Good afternoon. Our target was a STAS domain-containing protein from bacteria, and the chain shown may be one domain of a longer protein. STAS domains are best known from bacterial regulatory proteins and from sulfate transporters.

Target sequence: MSFKLENHENAKVVTVTESIFFDAVQDFDSAVQQAEEAGAKTVIIDLAGVEMICSSAITTIVKHHMSLQKSGNKLVIAGCNESVMKIMQLLGLNKLMTFADDLPAALKL

The site combined helix and loop. Its greasy part was built from Phe21, Phe22, Met52, Ile53, Ile87, Leu90 and Leu91. Around these sat two acids, Glu51 and Asp23, a base, Lys86, and several small polar residues, Ser19, Ser55, Ser56 and Ser83, with Cys54 close by.

The binder was a nanobody, numbered here sequentially along the chain rather than by an antibody scheme.

Starting nanobody: QVQLQESGGGLVQAGGSLRLSCAASGNISRLDMMGWYRQAPGKEREFVAAQGAFDKTQYADSVKGRFTISRDNAKNTVYLQMNSLKPEDTAVYYCKSDSNGYWGQGTQVTVSS

Backbone model:
Amino acid sequence: MSFKLENHENAKVVTVTESIFFDAVQDFDSAVQQAEEAGAKTVIIDLAGVEMICSSAITTIVKHHMSLQKSGNKLVIAGCNESVMKIMQLLGLNKLMTFADDLPAALKL
Amino acid sequence: QVQLQESGGGLVQAGGSLRLSCAASGNISRLDMMGWYRQAPGKEREFVAAQGAFDKTQYADSVKGRFTISRDNAKNTVYLQMNSLKPEDTAVYYCKSDSNGYWGQGTQVTVSS
């Protein structure tokens, strides 16, 4: 499982290079937490490499969205494939969170 | 809280087949990811197969083409069909779901050469 943290001027990017399974959710949570604690105004989770995502990882994303929102900061989800986006839509998350087609688009927000 | 019970393991010769079952004690959402992991003696637990929403599947490279995950949502049961078994597949196999935070006792698969 690979999670990459990268600094961009006003954003921290958590890049996920493969599907998020149960054994990786804790590491995923920690990577996003680290990006959040670094104080960036925008945290971007780049899911372009993710074919499948477990529901506990989605719950983790929502947790961090709420935490960032309370701090006046922003979470952007980039690069969801069709099936991942459909899950997000079924859960109503497309109306709660900010989605971008890819990382370049997310960085312009 | 959902409990998972693995079964179907056993001793089989190389080239043989086994079908593992994982019965859940409660409702499993069709949006939940279900998966199989395995652990050989002295090794870390490793991913084998997962099935997520919309019947999407992923497999570890070492089992692609030989193993098939499936599930019967009406029975709250997940299956792992294991064909062309190799001695390297010898391990305790564990089932996992989004709705269960525990690892069960697993089911032993032993593949003799």
């Amino acid at each position: 499982m690979s999670f990459k943290l990268e600094n961009h001027e006003n954003a921290k990017v958590v890049t996920v290079t493969e599907s998020i399974f149960f054994d990786a959710v804790q590491d995923f949570d920690s990577a996003v937490q680290q990006a959040e604690e670094a104080g960036a105004k925008t945290v971007i989770i780049d899911l372009a490499g993710v074919e499948m995502i477990c529901s506990s990882a989605i719950t983790t994303i929502v947790k961090h969205h709420m935490s960032l929102q309370k701090s006046g900061n922003k979470l952007v989800i980039a690069g969801c494939n069709e099936s991942v986006m459909k899950i997000m839509q079924l859960l109503g998350l497309n109306k709660l969170m900010t989605f971008a087609d890819d990382l370049p688009a997310a960085l312009k927000l | 809280q959902v409990q998972l019970q693995e079964s179907g393991g056993g001793l089989v010769q190389a080239g043989g087949s086994l079908r593992l079952s994982c019965a859940a004690s409660g409702n499993i959402s069709r949006l939940d990811m279900m998966g199989w992991y395995r652990q050989a003696p002295g090794k870390e637990r490793e991913f084998v197969a997962a099935q997520g929403a919309f019947d999407k599947t992923q497999y570890a490279d070492s089992v692609k083409g030989r193993f098939t995950i499936s599930r019967d949502n009406a029975k709250n049961t997940v299956y792992l069909q294991m064909n062309s078994l190799k001695p390297e597949d010898t391990a305790v196999y564990y089932c996992k779901s989004d709705s269960n935070g525990y690892w069960g006792q697993g089911t032993q698969v032993t593949v003799s050469s």

In this design, Met33 and Phe47 met the greasy loop around Phe21, while Leu31, Ala53 and Phe54 reached the helix carrying Ile87, Leu90 and Leu91. Lys56 and Gln58 covered the loop near Glu51 and Met52, and Lys96 and Asp98, in the third binding loop, faced Phe22 and the serines.

Everything I describe, structures and outcomes alike, was computed by a structural model: likely, perhaps, but never verified by measurement. Each candidate carried one mutation, made on the best design so far.

Ala50→Val

We began in the second binding loop. Ala50 rested on the target's Phe21, and the mutation offered a slightly larger greasy side chain. The outcome of Ala50→Val for engagement of the target was predicted to be no change, so Ala50 stayed. In the model, Val50 touched Phe21, Phe22 and Met52, and the binder's Lys96 gained a salt bridge with Asp23, while Tyr37 no longer packed against Asp23. The contacts don't explain why these apparent gains counted for so little.

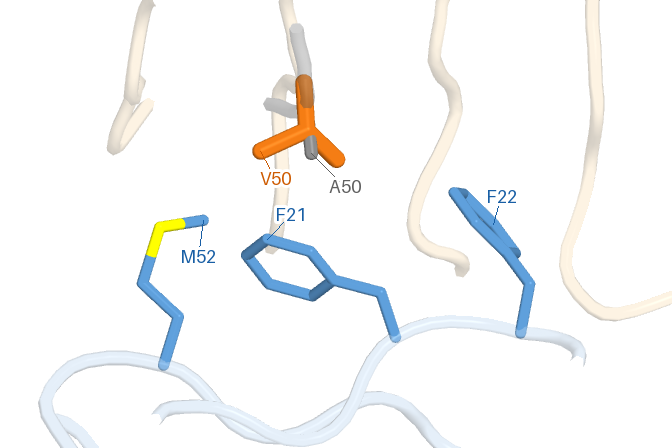
Close-up of Ala50→Val with the old side chain in gray, the new one in orange and target residues Phe21, Phe22 and Met52 in blue. Only one of the repeated predictions is pictured each time, with dashes for its possible hydrogen bonds; only those that persist from model to model count as bonds in the text.

Gly35→Gln

Gly35, in the first binding loop, only grazed the target's Phe22. This candidate put a long, polar side chain there. When Gly35→Gln was applied, contact with the target was predicted to weaken, and Gly35 was kept. Gln35 did form a side-chain hydrogen bond to the backbone of Phe22, and Tyr37 and Trp103 found new contacts. But Met33 and Tyr37 lost their packing on Phe22, and Asp98 lost a hydrogen bond to Ser56. A plausible reason is size: the longer side chain may have crowded its neighbors.

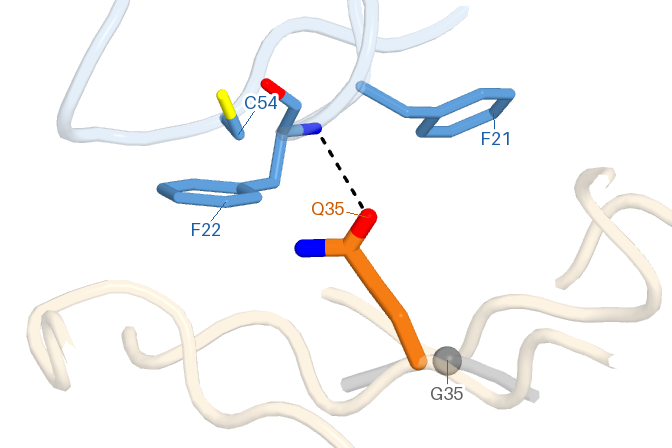
Close-up of Gly35→Gln, with target residues Phe21, Phe22 and Cys54.

Gly35→Ser

The same position was then given a much smaller polar side chain, again replacing the glycine that brushed Phe22. The Gly35→Ser variant was predicted to be a stronger binder than the best design so far, and it took that place. Ser35 itself made no steady contact with the target. Around it, Lys96 formed a salt bridge with Asp23, and Asp98 packed on Phe21 and paired backbone to backbone with Phe22. Met33 and Tyr37 gave up packing on Phe22. The benefit was probably indirect, with serine small enough to allow this rearrangement.

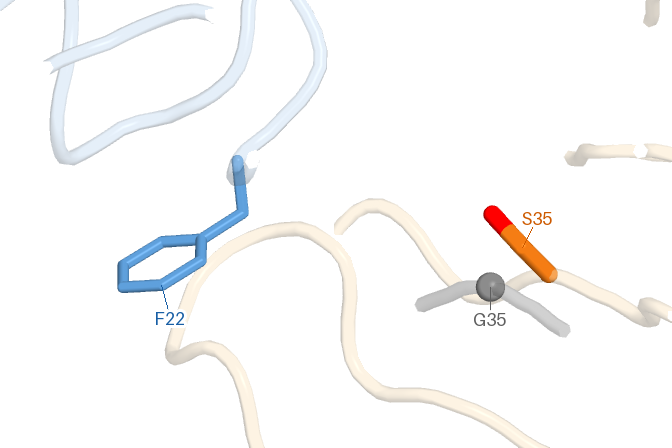
Close-up of Gly35→Ser, with target residue Phe22.

Ser99→Ala

Next came the third binding loop, with Ser35 now in place. The backbone of Ser99 made a hydrogen bond to the target's Ser56, and the mutation removed only the side-chain hydroxyl. The outcome of Ser99→Ala for engagement of the target was predicted to be a loss, so Ser99 remained. Ala99 held no steady contact. Lys96 lost its salt bridge with Asp23, Asp98 its packing on Phe21, and Phe54 its packing on Ile87, although Met33 and Ser35 now packed on Phe22 and Tyr37 bonded to Asp23. Losing the pairing of opposite charges may have contributed. Alanine still has a backbone, so the missing hydroxyl does not directly account for the lost backbone bond.

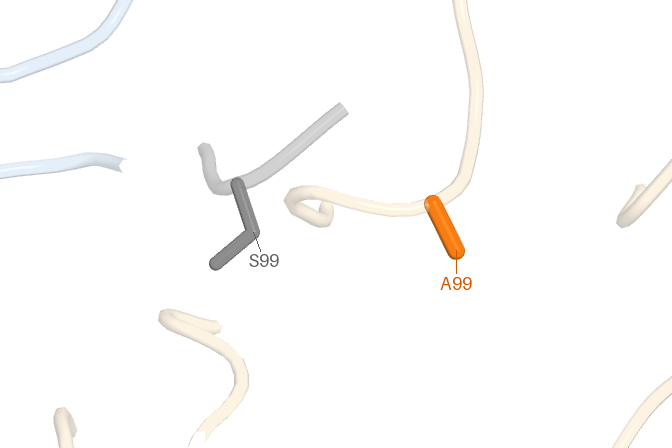
Close-up of Ser99→Ala, with the old binder laid onto the new pose and no target residue close enough to be drawn.

Gly101→Phe

Gly101, a little further along the same loop, lay just within reach of Phe22. Here glycine was exchanged for a large aromatic residue. When Gly101→Phe was applied, contact with the target was predicted to weaken greatly, and the glycine was retained. Phe101 found no steady contact of its own. Lys96 moved from its salt bridge with Asp23 to packing on Phe22, and Asp98 lost both Phe21 and its backbone pairing with Phe22, though its side chain now bonded to the backbone of Ser55. The likely trouble was bulk, in a spot where glycine has no side chain at all.

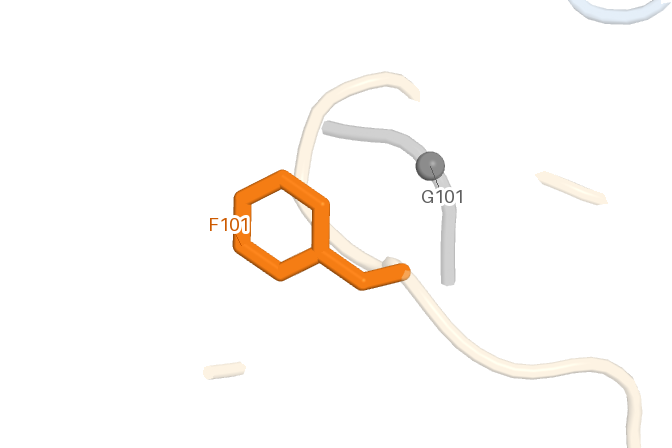
Close-up of Gly101→Phe, with the old binder laid onto the new pose and no target residue close enough to be drawn.

Lys96→Ala

Lys96 held a salt bridge with the target's Asp23, and this mutation cut its side chain back to a methyl group. The Lys96→Ala variant was predicted to be a far weaker binder than the best design so far, so the lysine stayed. Ala96 packed on Phe22 instead. Tyr37 picked up a hydrogen bond and packing with Asp23, and Phe54 reached Leu90, but Leu31 lost Leu90 and Asp98 lost Phe21 and its backbone pairing with Phe22. The simplest inference is charge: alanine cannot answer the acid at Asp23.

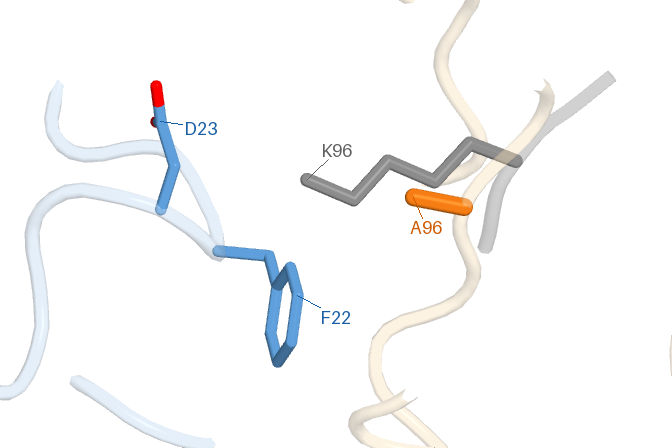
Close-up of Lys96→Ala, with target residues Phe22 and Asp23.

Asn100→Phe

Asn100 sat near the tip of the third loop and merely skimmed Phe22. The candidate replaced this polar side chain with an aromatic one. The outcome of Asn100→Phe for engagement of the target was predicted to be an improvement, and the mutation was carried forward alongside Ser35. Phe100 came near Phe22, Ser55 and Ser56, though only lightly. A larger, aromatic side chain may suit the neighborhood of Phe22, but such slight contacts explain the gain only in part.

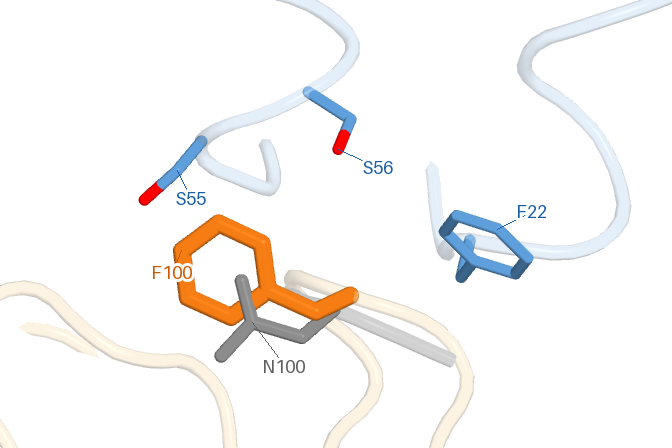
Close-up of Asn100→Phe, with target residues Phe22, Ser55 and Ser56.

Asp98→Phe

By now Asp98 was well engaged. It packed on Phe21 and Phe22, paired backbone to backbone with Phe22, and sent a side-chain hydrogen bond to that residue's backbone as well. The mutation swapped the acid for an aromatic ring. When Asp98→Phe was applied, contact with the target was predicted to weaken severely, and Asp98 was kept. The model could not place this variant with confidence, so I can't describe its new contacts. One likely factor is that phenylalanine's side chain cannot make the aspartate's hydrogen bond.

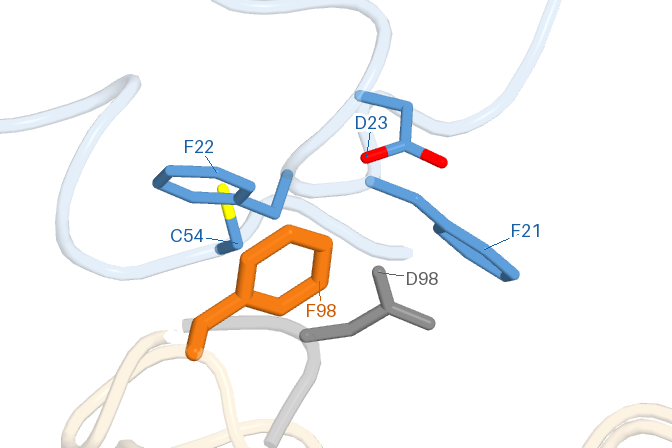
Close-up of Asp98→Phe, with the variant laid onto the earlier design's pose and target residues Phe21, Phe22, Asp23 and Cys54.

Lys56→Ser

In the second binding loop, Lys56 packed on the target's Glu51 and Met52 and formed a salt bridge with Glu51. Serine is shorter and uncharged. The Lys56→Ser variant was predicted to be a far weaker binder than the best design so far, so it went no further. The new serine only brushed Met52, and its contact with Glu51 was gone. Both reach and positive charge were lost, and that probably left the acid unanswered.

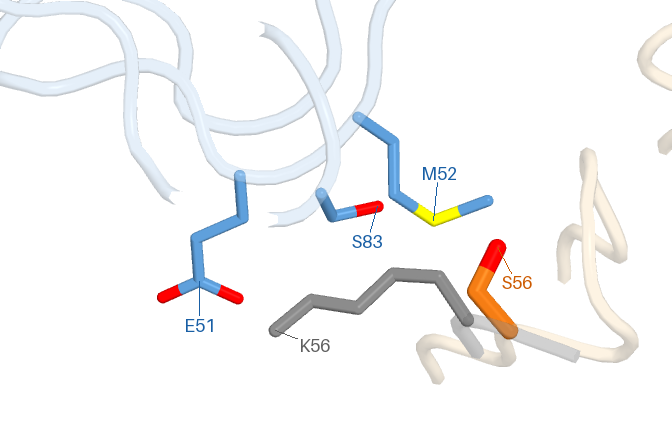
Close-up of Lys56→Ser, with target residues Glu51, Met52 and Ser83.

Lys96→Ala, with Phe100 in place

The alanine mutation was then repeated in the newer background, where Lys96 still bridged to Asp23. The outcome of Lys96→Ala for engagement of the target was again predicted to be a large loss, and Lys96 stayed. As before, Ala96 packed on Phe22 and Tyr37 turned to Asp23, while Asp98 lost Phe21 and its backbone pairing with Phe22. This time Phe54 gained Ser83 and Leu31 lost Leu91. Phe100 evidently did not make up for the missing charge.

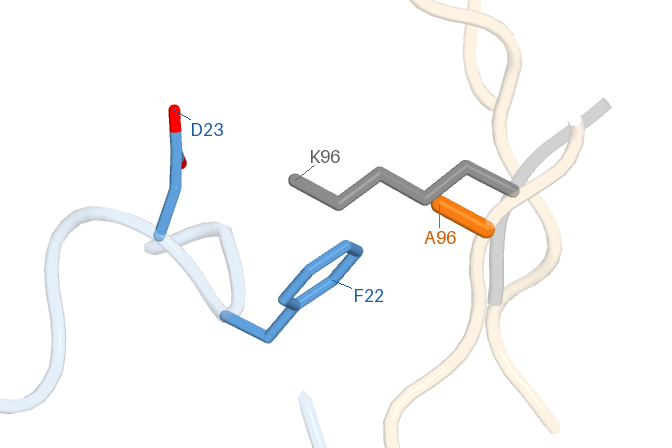
Close-up of Lys96→Ala in the Phe100 background, with target residues Phe22 and Asp23.

Arg30→Gln

Arg30, in the first binding loop, packed on the target's Leu90. Glutamine is shorter and carries no charge. When Arg30→Gln was applied, contact with the target was predicted to persist essentially unchanged, and the arginine was left in place. Gln30 approached Leu90 only loosely. Since Leu90 is greasy and offers no charge to pair with, the arginine's charge was probably of little use here.

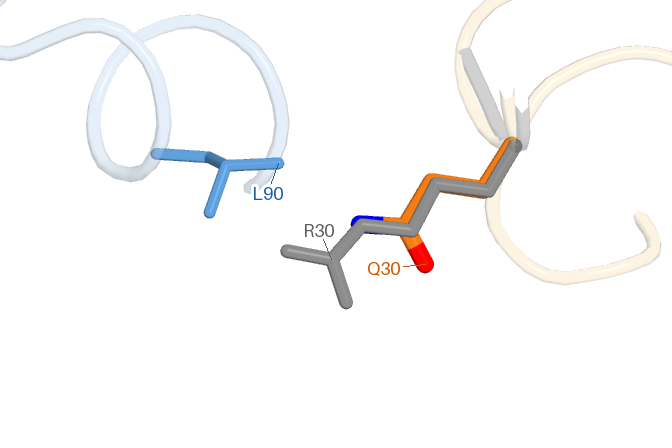
Close-up of Arg30→Gln, with target residue Leu90.

Phe100→Leu

This candidate returned to Phe100, which lay lightly against Phe22, Ser55 and Ser56, and tried a greasy side chain without a ring. The Phe100→Leu variant was predicted to be a weaker binder than the best design so far, so Phe100 held its place. Leu100 came close to Phe22 alone, and the neighboring Ser99 lost its hydrogen bond to Ser55. Leucine is smaller and not aromatic, and either difference could matter.

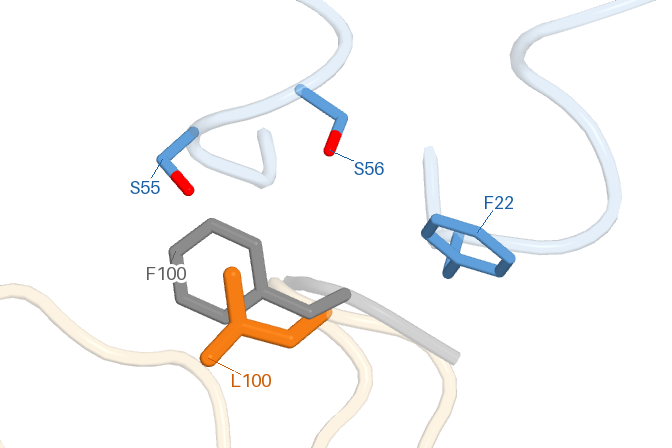
Close-up of Phe100→Leu, with target residues Phe22, Ser55 and Ser56.

Gly101→Asn

Gly101, still just grazing Phe22, was now replaced by a mid-sized polar residue. The outcome of Gly101→Asn for engagement of the target was predicted to be a large loss, and glycine was kept. Asn101 made no steady contact. Lys96 exchanged its salt bridge with Asp23 for packing on Phe22, and Asp98 lost Phe21 and its backbone pairing with Phe22, despite new contacts from Asp98 to Cys54 and from Phe54 to Ser83. As with phenylalanine, the added side chain itself seems the likeliest problem.

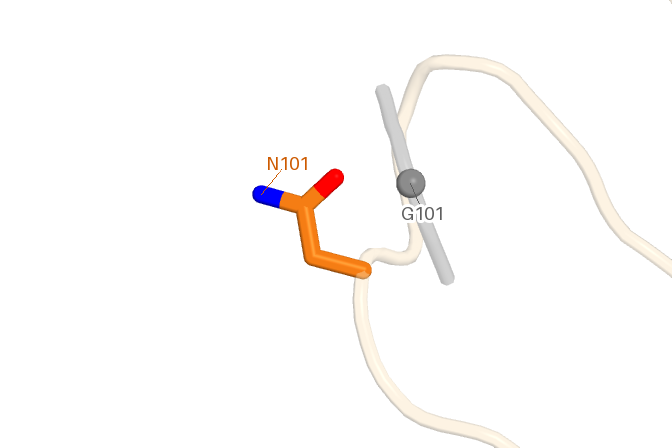
Close-up of Gly101→Asn, with the old binder laid onto the new pose and no target residue close enough to be drawn.

Asp98→Asn

Asp98 still held Phe21 and Phe22 through packing and hydrogen bonds. Asparagine is nearly the same size but neutral. When Asp98→Asn was applied, contact with the target was predicted to weaken greatly, so the aspartate remained. Asn98 kept its packing on Phe21 and the backbone pairing with Phe22, but lost its packing on Phe22 and the side-chain hydrogen bond to that residue's backbone. Leu31 also let go of Leu91, and Ser99 of Ser55. With size almost constant, the lost negative charge is a reasonable suspect.

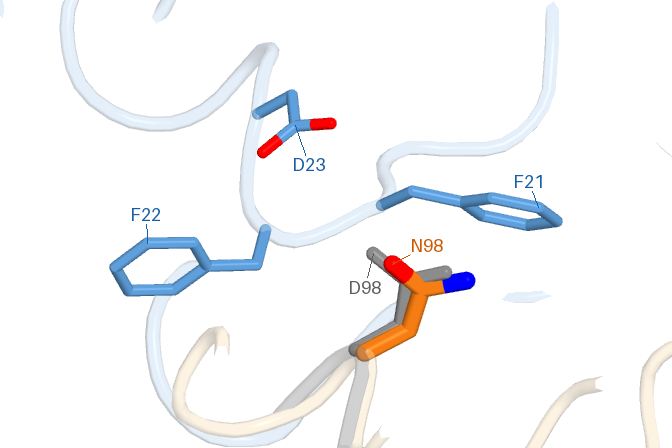
Close-up of Asp98→Asn, with target residues Phe21, Phe22 and Asp23.

Gln58→Leu

Gln58, at the edge of the second binding loop, made a hydrogen bond to the target's Ser19. Leucine is of similar size but greasy. The Gln58→Leu variant was predicted to be a far weaker binder than the best design so far, and Gln58 was retained. Leu58 packed on Phe21 and Met52, yet the bond to Ser19 vanished, as did the one between Ser99 and Ser55. Greasy contact apparently did not repay the loss of a polar partner.

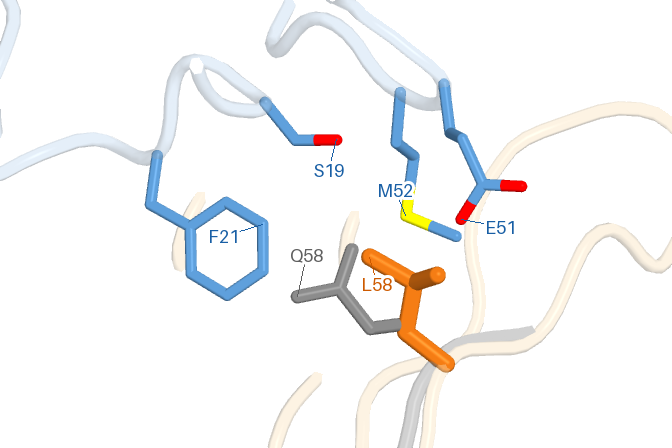
Close-up of Gln58→Leu, with target residues Ser19, Phe21, Glu51 and Met52.

Lys96→Thr

Finally, Lys96, with its salt bridge to Asp23, was replaced by a short polar residue. The outcome of Lys96→Thr for engagement of the target was predicted to be a large loss, leaving Lys96 in place. Thr96 just skimmed Phe22. Tyr37 bonded to and packed on Asp23, and Asp98 touched Cys54 but lost Phe21 and both hydrogen bonds with Phe22. Threonine is polar but uncharged, so polarity alone did not seem to replace the lysine.

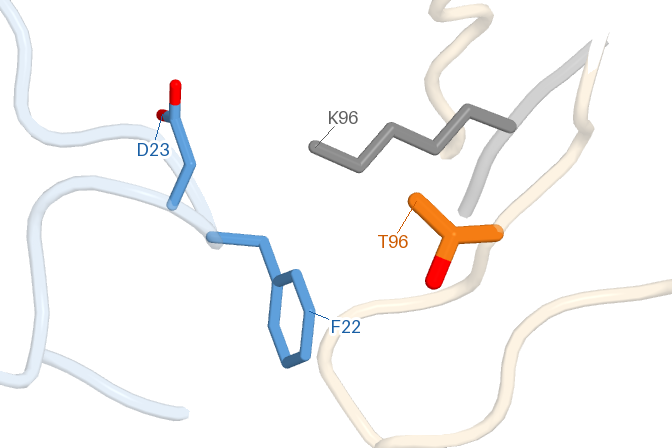
Close-up of Lys96→Thr, with target residues Phe22 and Asp23.

The best design overall

The best design therefore carried two mutations relative to the start, Gly35→Ser and Asn100→Phe. It was predicted to bind better than the starting nanobody, with moderate confidence in the modelled interface.

Final nanobody: QVQLQESGGGLVQAGGSLRLSCAASGNISRLDMMSWYRQAPGKEREFVAAQGAFDKTQYADSVKGRFTISRDNAKNTVYLQMNSLKPEDTAVYYCKSDSFGYWGQGTQVTVSS

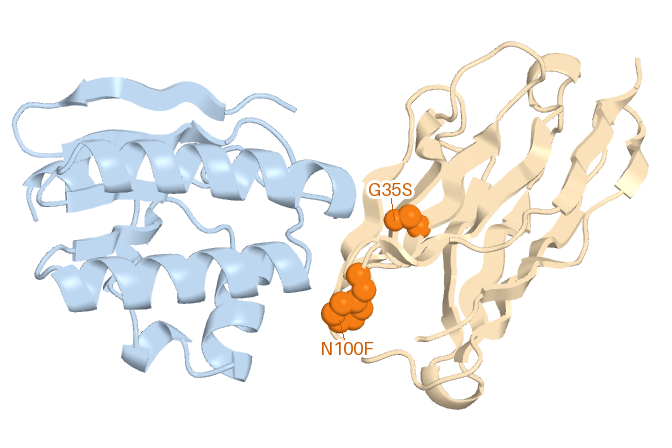
The whole final complex, with the target in pale blue, the binder in pale orange and the side chains that differ from the start as orange spheres.

What this target wants

The predictions favor a binder that answers the target's two acids with lysines: Lys96 for Asp23 and Lys56 for Glu51. Neither alanine nor threonine could stand in at 96, nor serine at 56. They also favor an aspartate at 98, beside Phe21 and Phe22, where both an aromatic ring and a neutral near-twin fared far worse. At 58, a polar side chain able to bond with Ser19 looked better than a greasy one, though only leucine was tried.

Space matters too. Position 101 favored glycine over either larger residue, and position 35 favored serine, with glycine behind it and glutamine worse than glycine. Position 100 favored phenylalanine over asparagine and over leucine, though its contacts were too light to say quite why. Serine was preferred to alanine at 99, for reasons that remain unclear. Positions 30 and 50 were more forgiving of the single changes tried there.

So, for this site, the predictions favor keeping the paired charges, keeping the third loop slim at 101, and placing an aromatic residue at 100. They advise against trading hydrogen bonds or charges for extra greasy contact.